Side-chain swaps in a minibinder against a Phytophthora rubi protein

The target was a RiboL-PSP-HEPN domain-containing protein from Phytophthora rubi, or possibly one domain of it: MLNEITKNKDALASHESLKKTADDWKQKCIRAENEAAAARVPYATLESLQDENRFLKKNVDSLDACCSIERRIDDFAKHRVNDFQTMPRKSRRELIISWLEGFDHRRASWLHGQFAAFVHDRNRICHDNGVLQVDHNSFLRVCDEIKQDLDQLDVDTRNAHLLL

The starting design was a minibinder of 78 residues: MPPRTVVVRASNARLALKVMRAARRLGLRAKGDLTDLRLIAIPVRTAEQEEEIARIAGPENVEVYDEEEFREFVRRLA

Co-folded model of the target and the binder:
Amino acid sequence: MLNEITKNKDALASHESLKKTADDWKQKCIRAENEAAAARVPYATLESLQDENRFLKKNVDSLDACCSIERRIDDFAKHRVNDFQTMPRKSRRELIISWLEGFDHRRASWLHGQFAAFVHDRNRICHDNGVLQVDHNSFLRVCDEIKQDLDQLDVDTRNAHLLL
Amino acid sequence: MPPRTVVVRASNARLALKVMRAARRLGLRAKGDLTDLRLIAIPVRTAEQEEEIARIAGPENVEVYDEEEFREFVRRLA
Repeated sequence: MLNEITKNKDALASHESLKKTADDWKQKCIRAENEAAAARVPYATLESLQDENRFLKKNVDSLDACCSIERRIDDFAKHRVNDFQTMPRKSRRELIISWLEGFDHRRASWLHGQFAAFVHDRNRICHDNGVLQVDHNSFLRVCDEIKQDLDQLDVDTRNAHLLL
Repeated sequence: MPPRTVVVRASNARLALKVMRAARRLGLRAKGDLTDLRLIAIPVRTAEQEEEIARIAGPENVEVYDEEEFREFVRRLA
């Protein structure tokens, strides 16, 4: 009887020790899961902020391009027509296109299309509270092409009065 | 009628644009000087076209050239 009671006590003590060890491991797993979840939340927030930063940077670049193109158009014309800036911006572009049509109608047609694309996207960029349905890279390319064409026109007309 | 060219020296940008629009309405091909966008050359086929451009531009802002006169005018600009 005493040896039987002692064996049962030892088995019970071993069972309780194993149960305590299992409970300790369960608590460690719960803490690890909570720490991993907390790490995932900060990481997901960082990725979301990086996405927002890229979007805002594209908007700023597009707004800078809008201002730069309007300045470039005015700089092209102000040495050629002294009251150019008294006209609405639409009329300023129309005058340039009308002149170019007599010089080279294919360049005029192309530049007219680029001005139309620029105006369409600029209006969406400026009026949609930064929520843009515009391909920013395509818009910036249009702006670069407009600048390049006006720069080339300055070169092509530097030494020539072309009324032919 | 022999071909003639109406040369407009617009007094301001608004008048220049008005003249360019008038040329387009008449189906005429206006050529502006890209170093002075107020200087416009408009080949005309009829006296009516010549008179309409002169009316819109102001007769004091217009010179009308024949082919040889216009060629000399362009040469002097260079």

The site comprised the helices and connecting loops from target F76 to F103, plus the target's C-terminal end. The binder's first helix lay against target M87, E94, L95, S98 and W99, while its loop from K31 to R38 reached target R80, V81, W99 and F103.

All structures and effects on binding here were computed predictions, not measurements. Each mutant was compared with its parent, the best design up to that point.

The double swap R21K and G32F came out behind in the prediction. Binder R21 had formed a salt bridge with target E94, and binder G32 had only grazed target W99, L162 and L163. The mutant could not be placed reliably. A poorer salt bridge or crowding by the new ring might have been responsible.

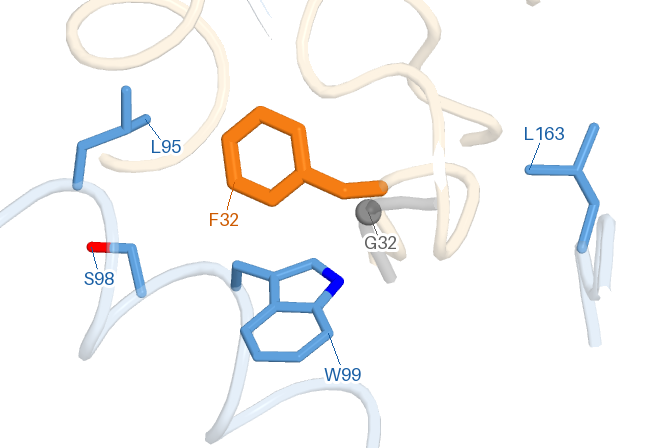
G32F near target L95, S98, W99 and L163, with the old side chain gray, the new one orange and target residues blue. These views use one predicted model apiece and draw its polar contacts as dashes; the discussion ignores those that don't recur across predictions.

L37F was predicted to boost binding greatly. The binder's leucine had rested on target R80, V81 and W99, with a hydrogen bond between its backbone and that of R80. Phenylalanine kept all this and also reached target F76 and L95, suggesting that the larger ring filled a hydrophobic pocket more completely. Although binder D33, T35 and L77 lost contact with target H161, this mutant became the parent.

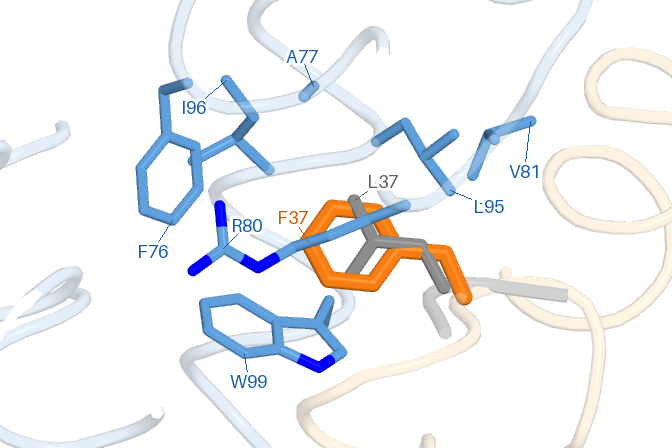
L37F among target F76, R80, V81, L95 and W99.

L34I with V74W was predicted to bind far more weakly. Binder L34 had packed against target W99, F103, T157 and L163, and binder V74, in the third helix, against target L164. No dependable pose emerged. Isoleucine's branching near the backbone or tryptophan's bulk may have fitted badly, but neither swap was tested alone.

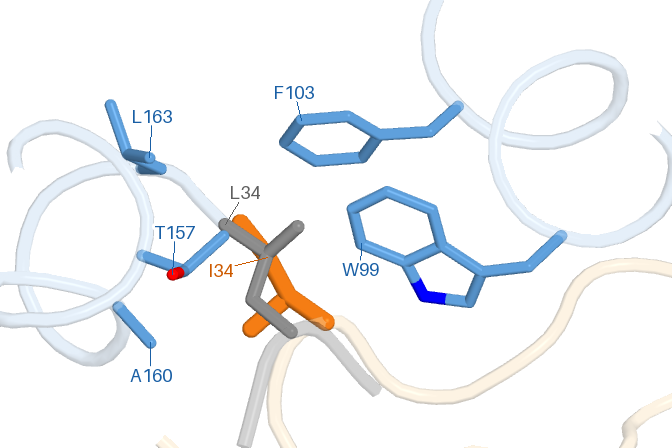
L34I near target W99, F103, T157 and L163.

A13K with G32N came out far behind in the prediction. Binder A13, in the first helix, had nestled against target V81, D83 and M87, its backbone hydrogen-bonded to D83, while binder G32 made only glancing contact. The mutant's placement was uncertain. Lysine plausibly overfilled the space around alanine, though the loop may also have needed glycine's flexibility.

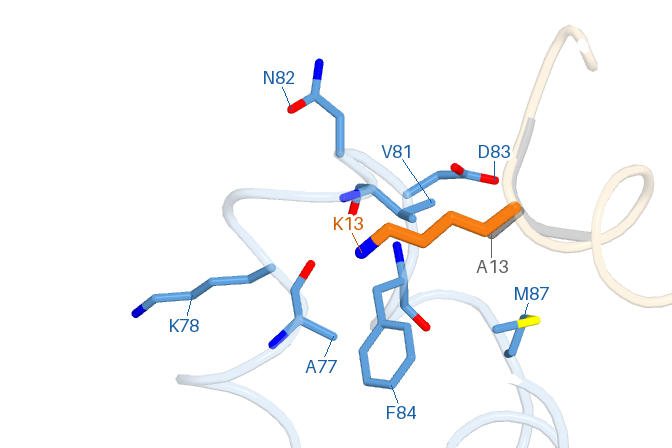
A13K laid onto the parent's pose, near target V81, D83, F84 and M87.

The loop swaps D36N and R38Q were together predicted to boost binding. Binder position 36 only brushed target R80 before and after. At binder position 38, glutamine kept arginine's packing on target V81 and added packing on target N82, with hydrogen bonds to its backbone and side chain. Binder S11, N12 and A13 also engaged N82, and A13 gave up target D83. This polar network may have helped, although the credit could not be divided between the swaps. Both joined F37 in the new parent.

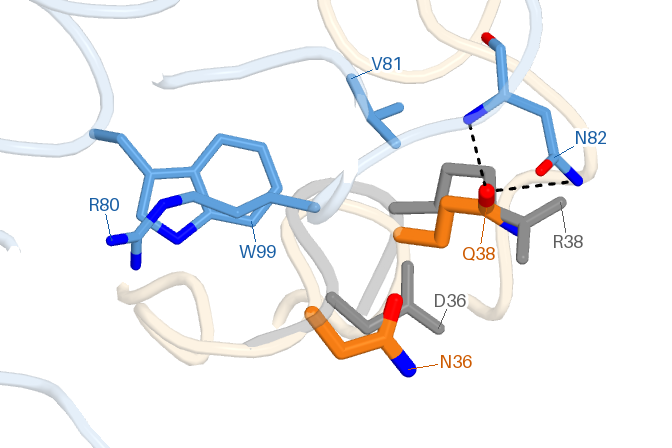
R38Q and D36N with target R80, V81, N82 and W99.

A13F with N36Q was predicted to diminish binding sharply. Binder A13 had fitted against target V81, F84 and M87, bonding backbone to backbone with target N82, whereas binder N36 scarcely touched target R80. The mutant had no trustworthy pose. A ring too large for position 13 was a likely, but unproven, cause.

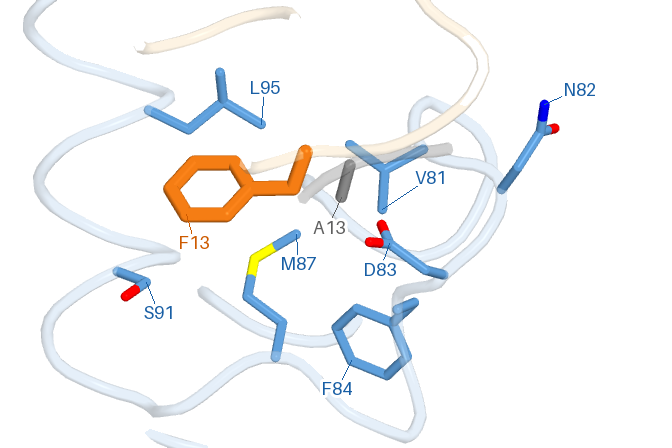
A13F near target V81, N82, F84 and M87.

L34K came out about level with the parent in the prediction and was not kept. Lysine preserved the backbone hydrogen bond to target R80 and the packing on F103 and T157, exchanging target W99 and L162 for A160. Its long hydrocarbon stem probably stood in for leucine.

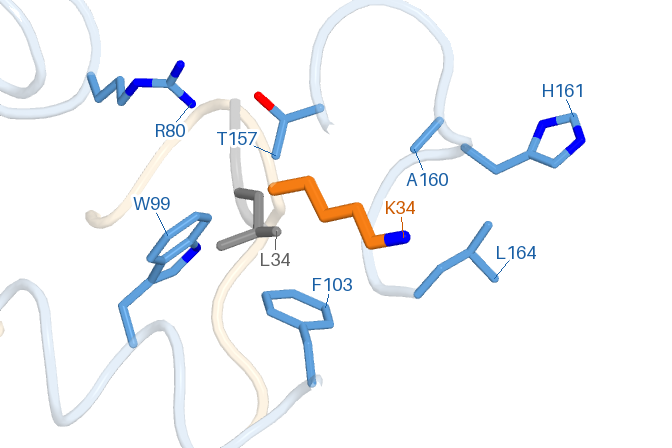
L34K near target R80, F103, T157 and A160.

Q38N was predicted to leave binding essentially unchanged, so the parent stayed. The shorter amide still touched target V81 but lost its packing and hydrogen bonds with target N82, while binder K31 picked up target L164. Those bonds from position 38 therefore seemed dispensable, or at least easily compensated.

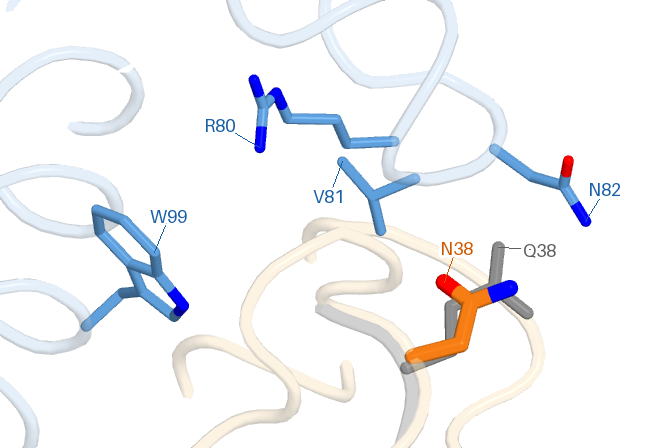
Q38N near target R80, V81 and N82.

With L34R, predicted binding was about the same, and leucine was retained. Arginine held the backbone bond to target R80 and packed against target F103, T157, A160 and L164. As with lysine, a long, flexible side chain apparently supplied enough nonpolar surface despite its charged tip.

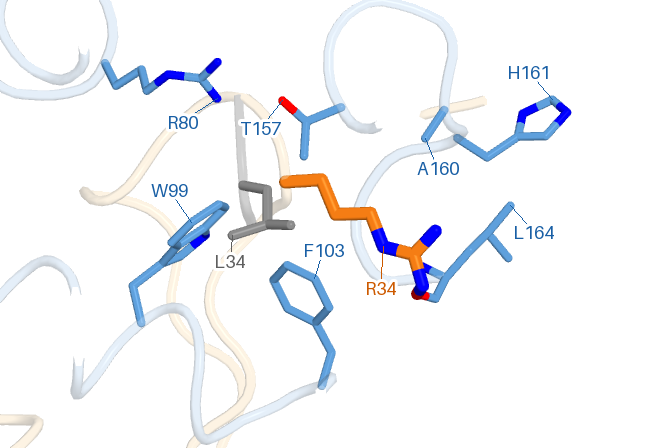
L34R near target R80, F103, T157, A160 and L164.

The mutant carrying D33V and Q38R was predicted to bind much more weakly. The backbone of binder D33 had hydrogen-bonded to target W99, and binder Q38 to target N82. No convincing complex was obtained. Arginine had been accommodated at position 38 in earlier designs, which cast suspicion on valine distorting the loop, though the swaps were not separated.

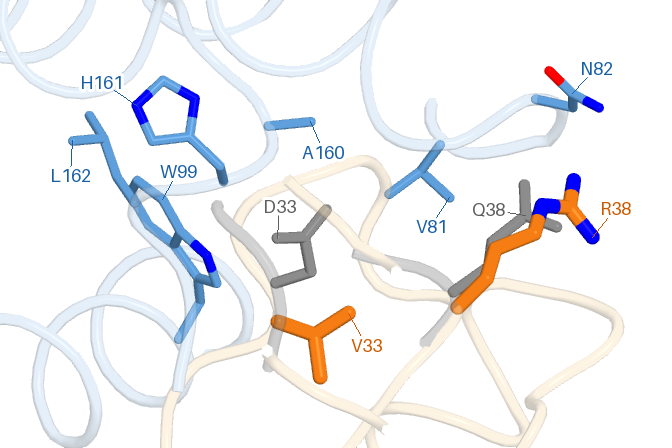
D33V and Q38R with target V81, N82, W99 and L162.

F37E fell far behind in the prediction. The binder's phenylalanine had lain against target R80, V81, L95 and W99, but glutamate made no lasting contact. Binder D33 and Q38 also lost their hydrogen bonds to the target, while binder K31 gained target L163 and L164. The cost of burying a negative charge among nonpolar groups probably kept glutamate out of the pocket.

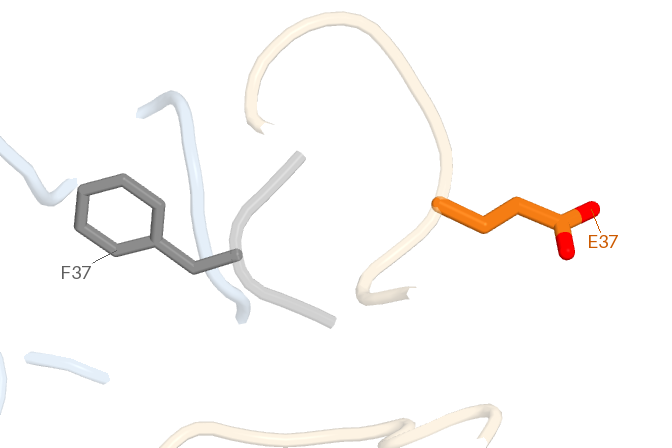
F37E with the parent binder laid onto the new pose and no target residue near enough to draw.

I40G was predicted to diminish binding severely. Binder I40, in the second strand, had no persistent target contact in the parent, and the mutant could not be positioned with confidence, so contacts did not explain the result. Glycine is a poor strand former and may have destabilized the fold supporting the loop.

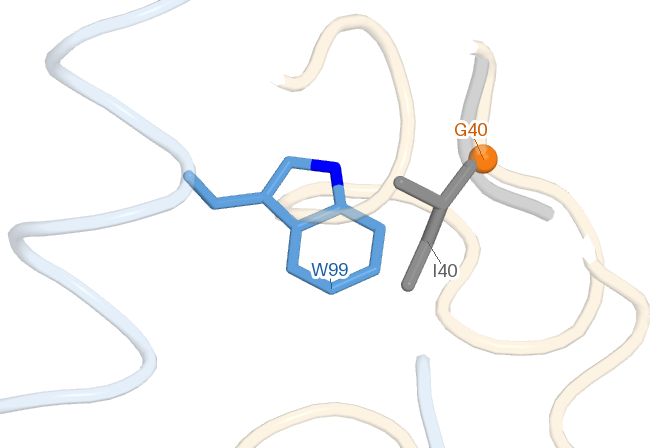
I40G laid onto the parent's pose, near target W99.

The reversal F37L came out behind in the prediction. Leucine retained the backbone bond to target R80 and packed against R80 and W99, but no longer reached target V81 or L95. This supported the inference that the pocket favored the larger hydrophobic group.

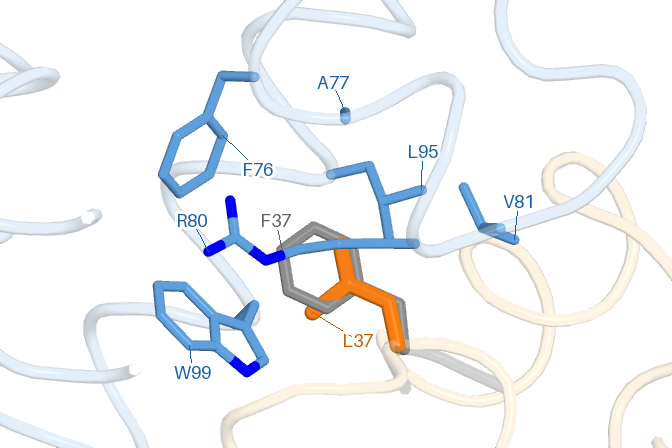
F37L among target R80, V81, L95 and W99.

R14S with R21V, both in the first helix, was predicted to bind far more weakly. Binder R14 had leaned on target M87, which serine hardly reached. Valine at binder position 21 lost the salt bridge to target E94 and made no stable contact. Other contacts shifted, including a new salt bridge from binder R24 to target E101, but apparently did not compensate. Either arginine, or both, could have mattered.

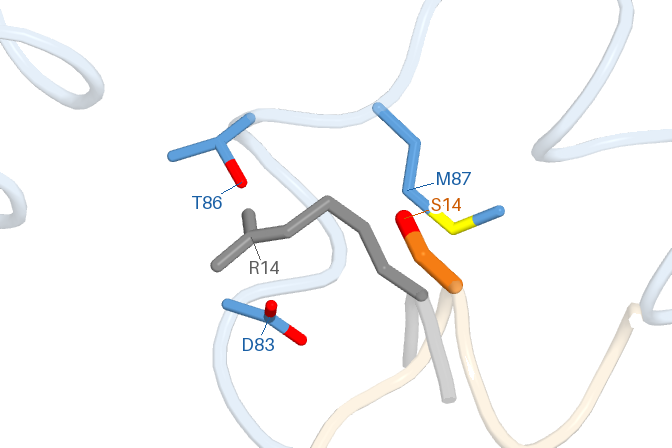
R14S near target D83, T86 and M87.

F37P with Q38E was predicted to diminish binding greatly. Proline touched only target R80 and lost the backbone bond to it, as might be expected of a residue with no amide hydrogen. Glutamate held neither target V81 nor N82. Binder D33 also lost its bond to target W99, and binder L34 its packing on target F103, suggesting a disturbance along the loop.

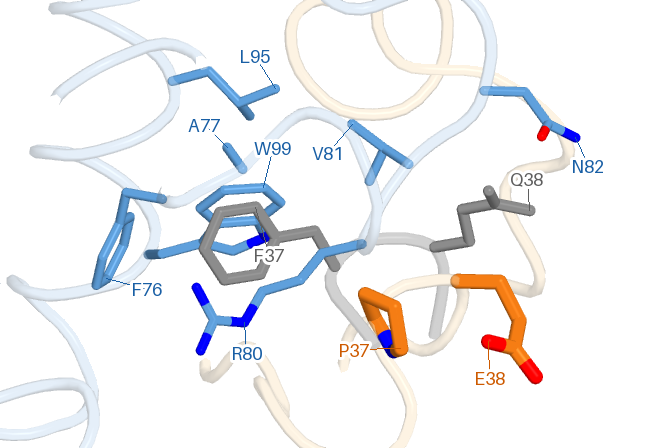
F37P and Q38E with target R80, V81, N82, L95 and W99.

A13S was predicted to bind more weakly. Serine hydrogen-bonded to target D83 and still touched M87, but gave up alanine's packing on target V81 and F84 and its backbone bond to N82. Binder S11 and N12 lost their hold on N82 too. The hydroxyl seemed to favor a different arrangement, whose new bonds did not repay those losses.

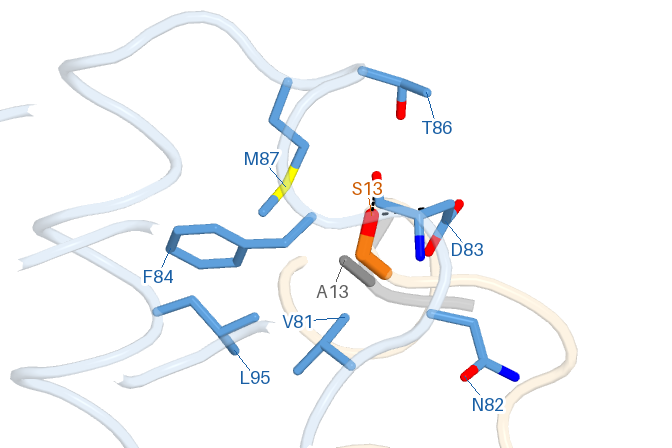
A13S near target V81, N82, D83, F84 and M87.

The best design overall carried D36N, L37F and R38Q, and was predicted to bind far more tightly than the start: MPPRTVVVRASNARLALKVMRAARRLGLRAKGDLTNFQLIAIPVRTAEQEEEIARIAGPENVEVYDEEEFREFVRRLA

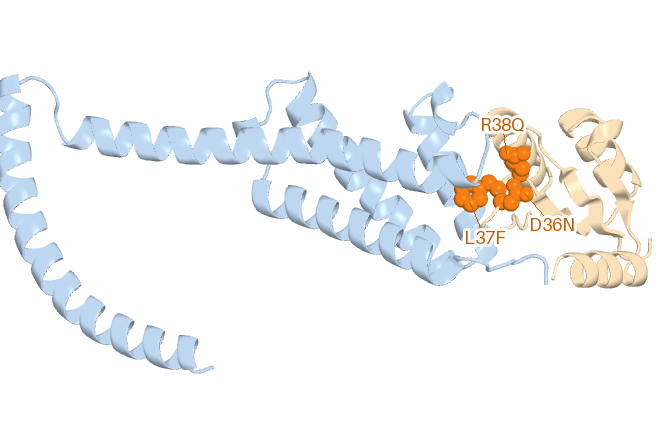
The final complex, with the target pale blue, the binder pale orange and side chains that differ from the start as orange spheres.

Above all, the predictions favored phenylalanine at binder position 37, set against target V81, L95 and W99 with its backbone bonded to R80. Leucine served less well there, and glutamate far less. At binder position 13, beside target V81, F84 and M87, they favored small, nonpolar alanine over even serine. Binder position 34 accepted leucine, lysine or arginine against target F103 and T157, and position 38 accepted either neutral amide in designs carrying N36.

The predictions also favored keeping binder I40, probably for structural support, and, on the evidence of paired swaps only, the arginines at 14 and 21 facing target M87 and E94. The clearest things to avoid were negative charge at position 37 and glycine at 40. Proline at 37 and large side chains at 13 also looked risky, though each was tried only alongside another swap.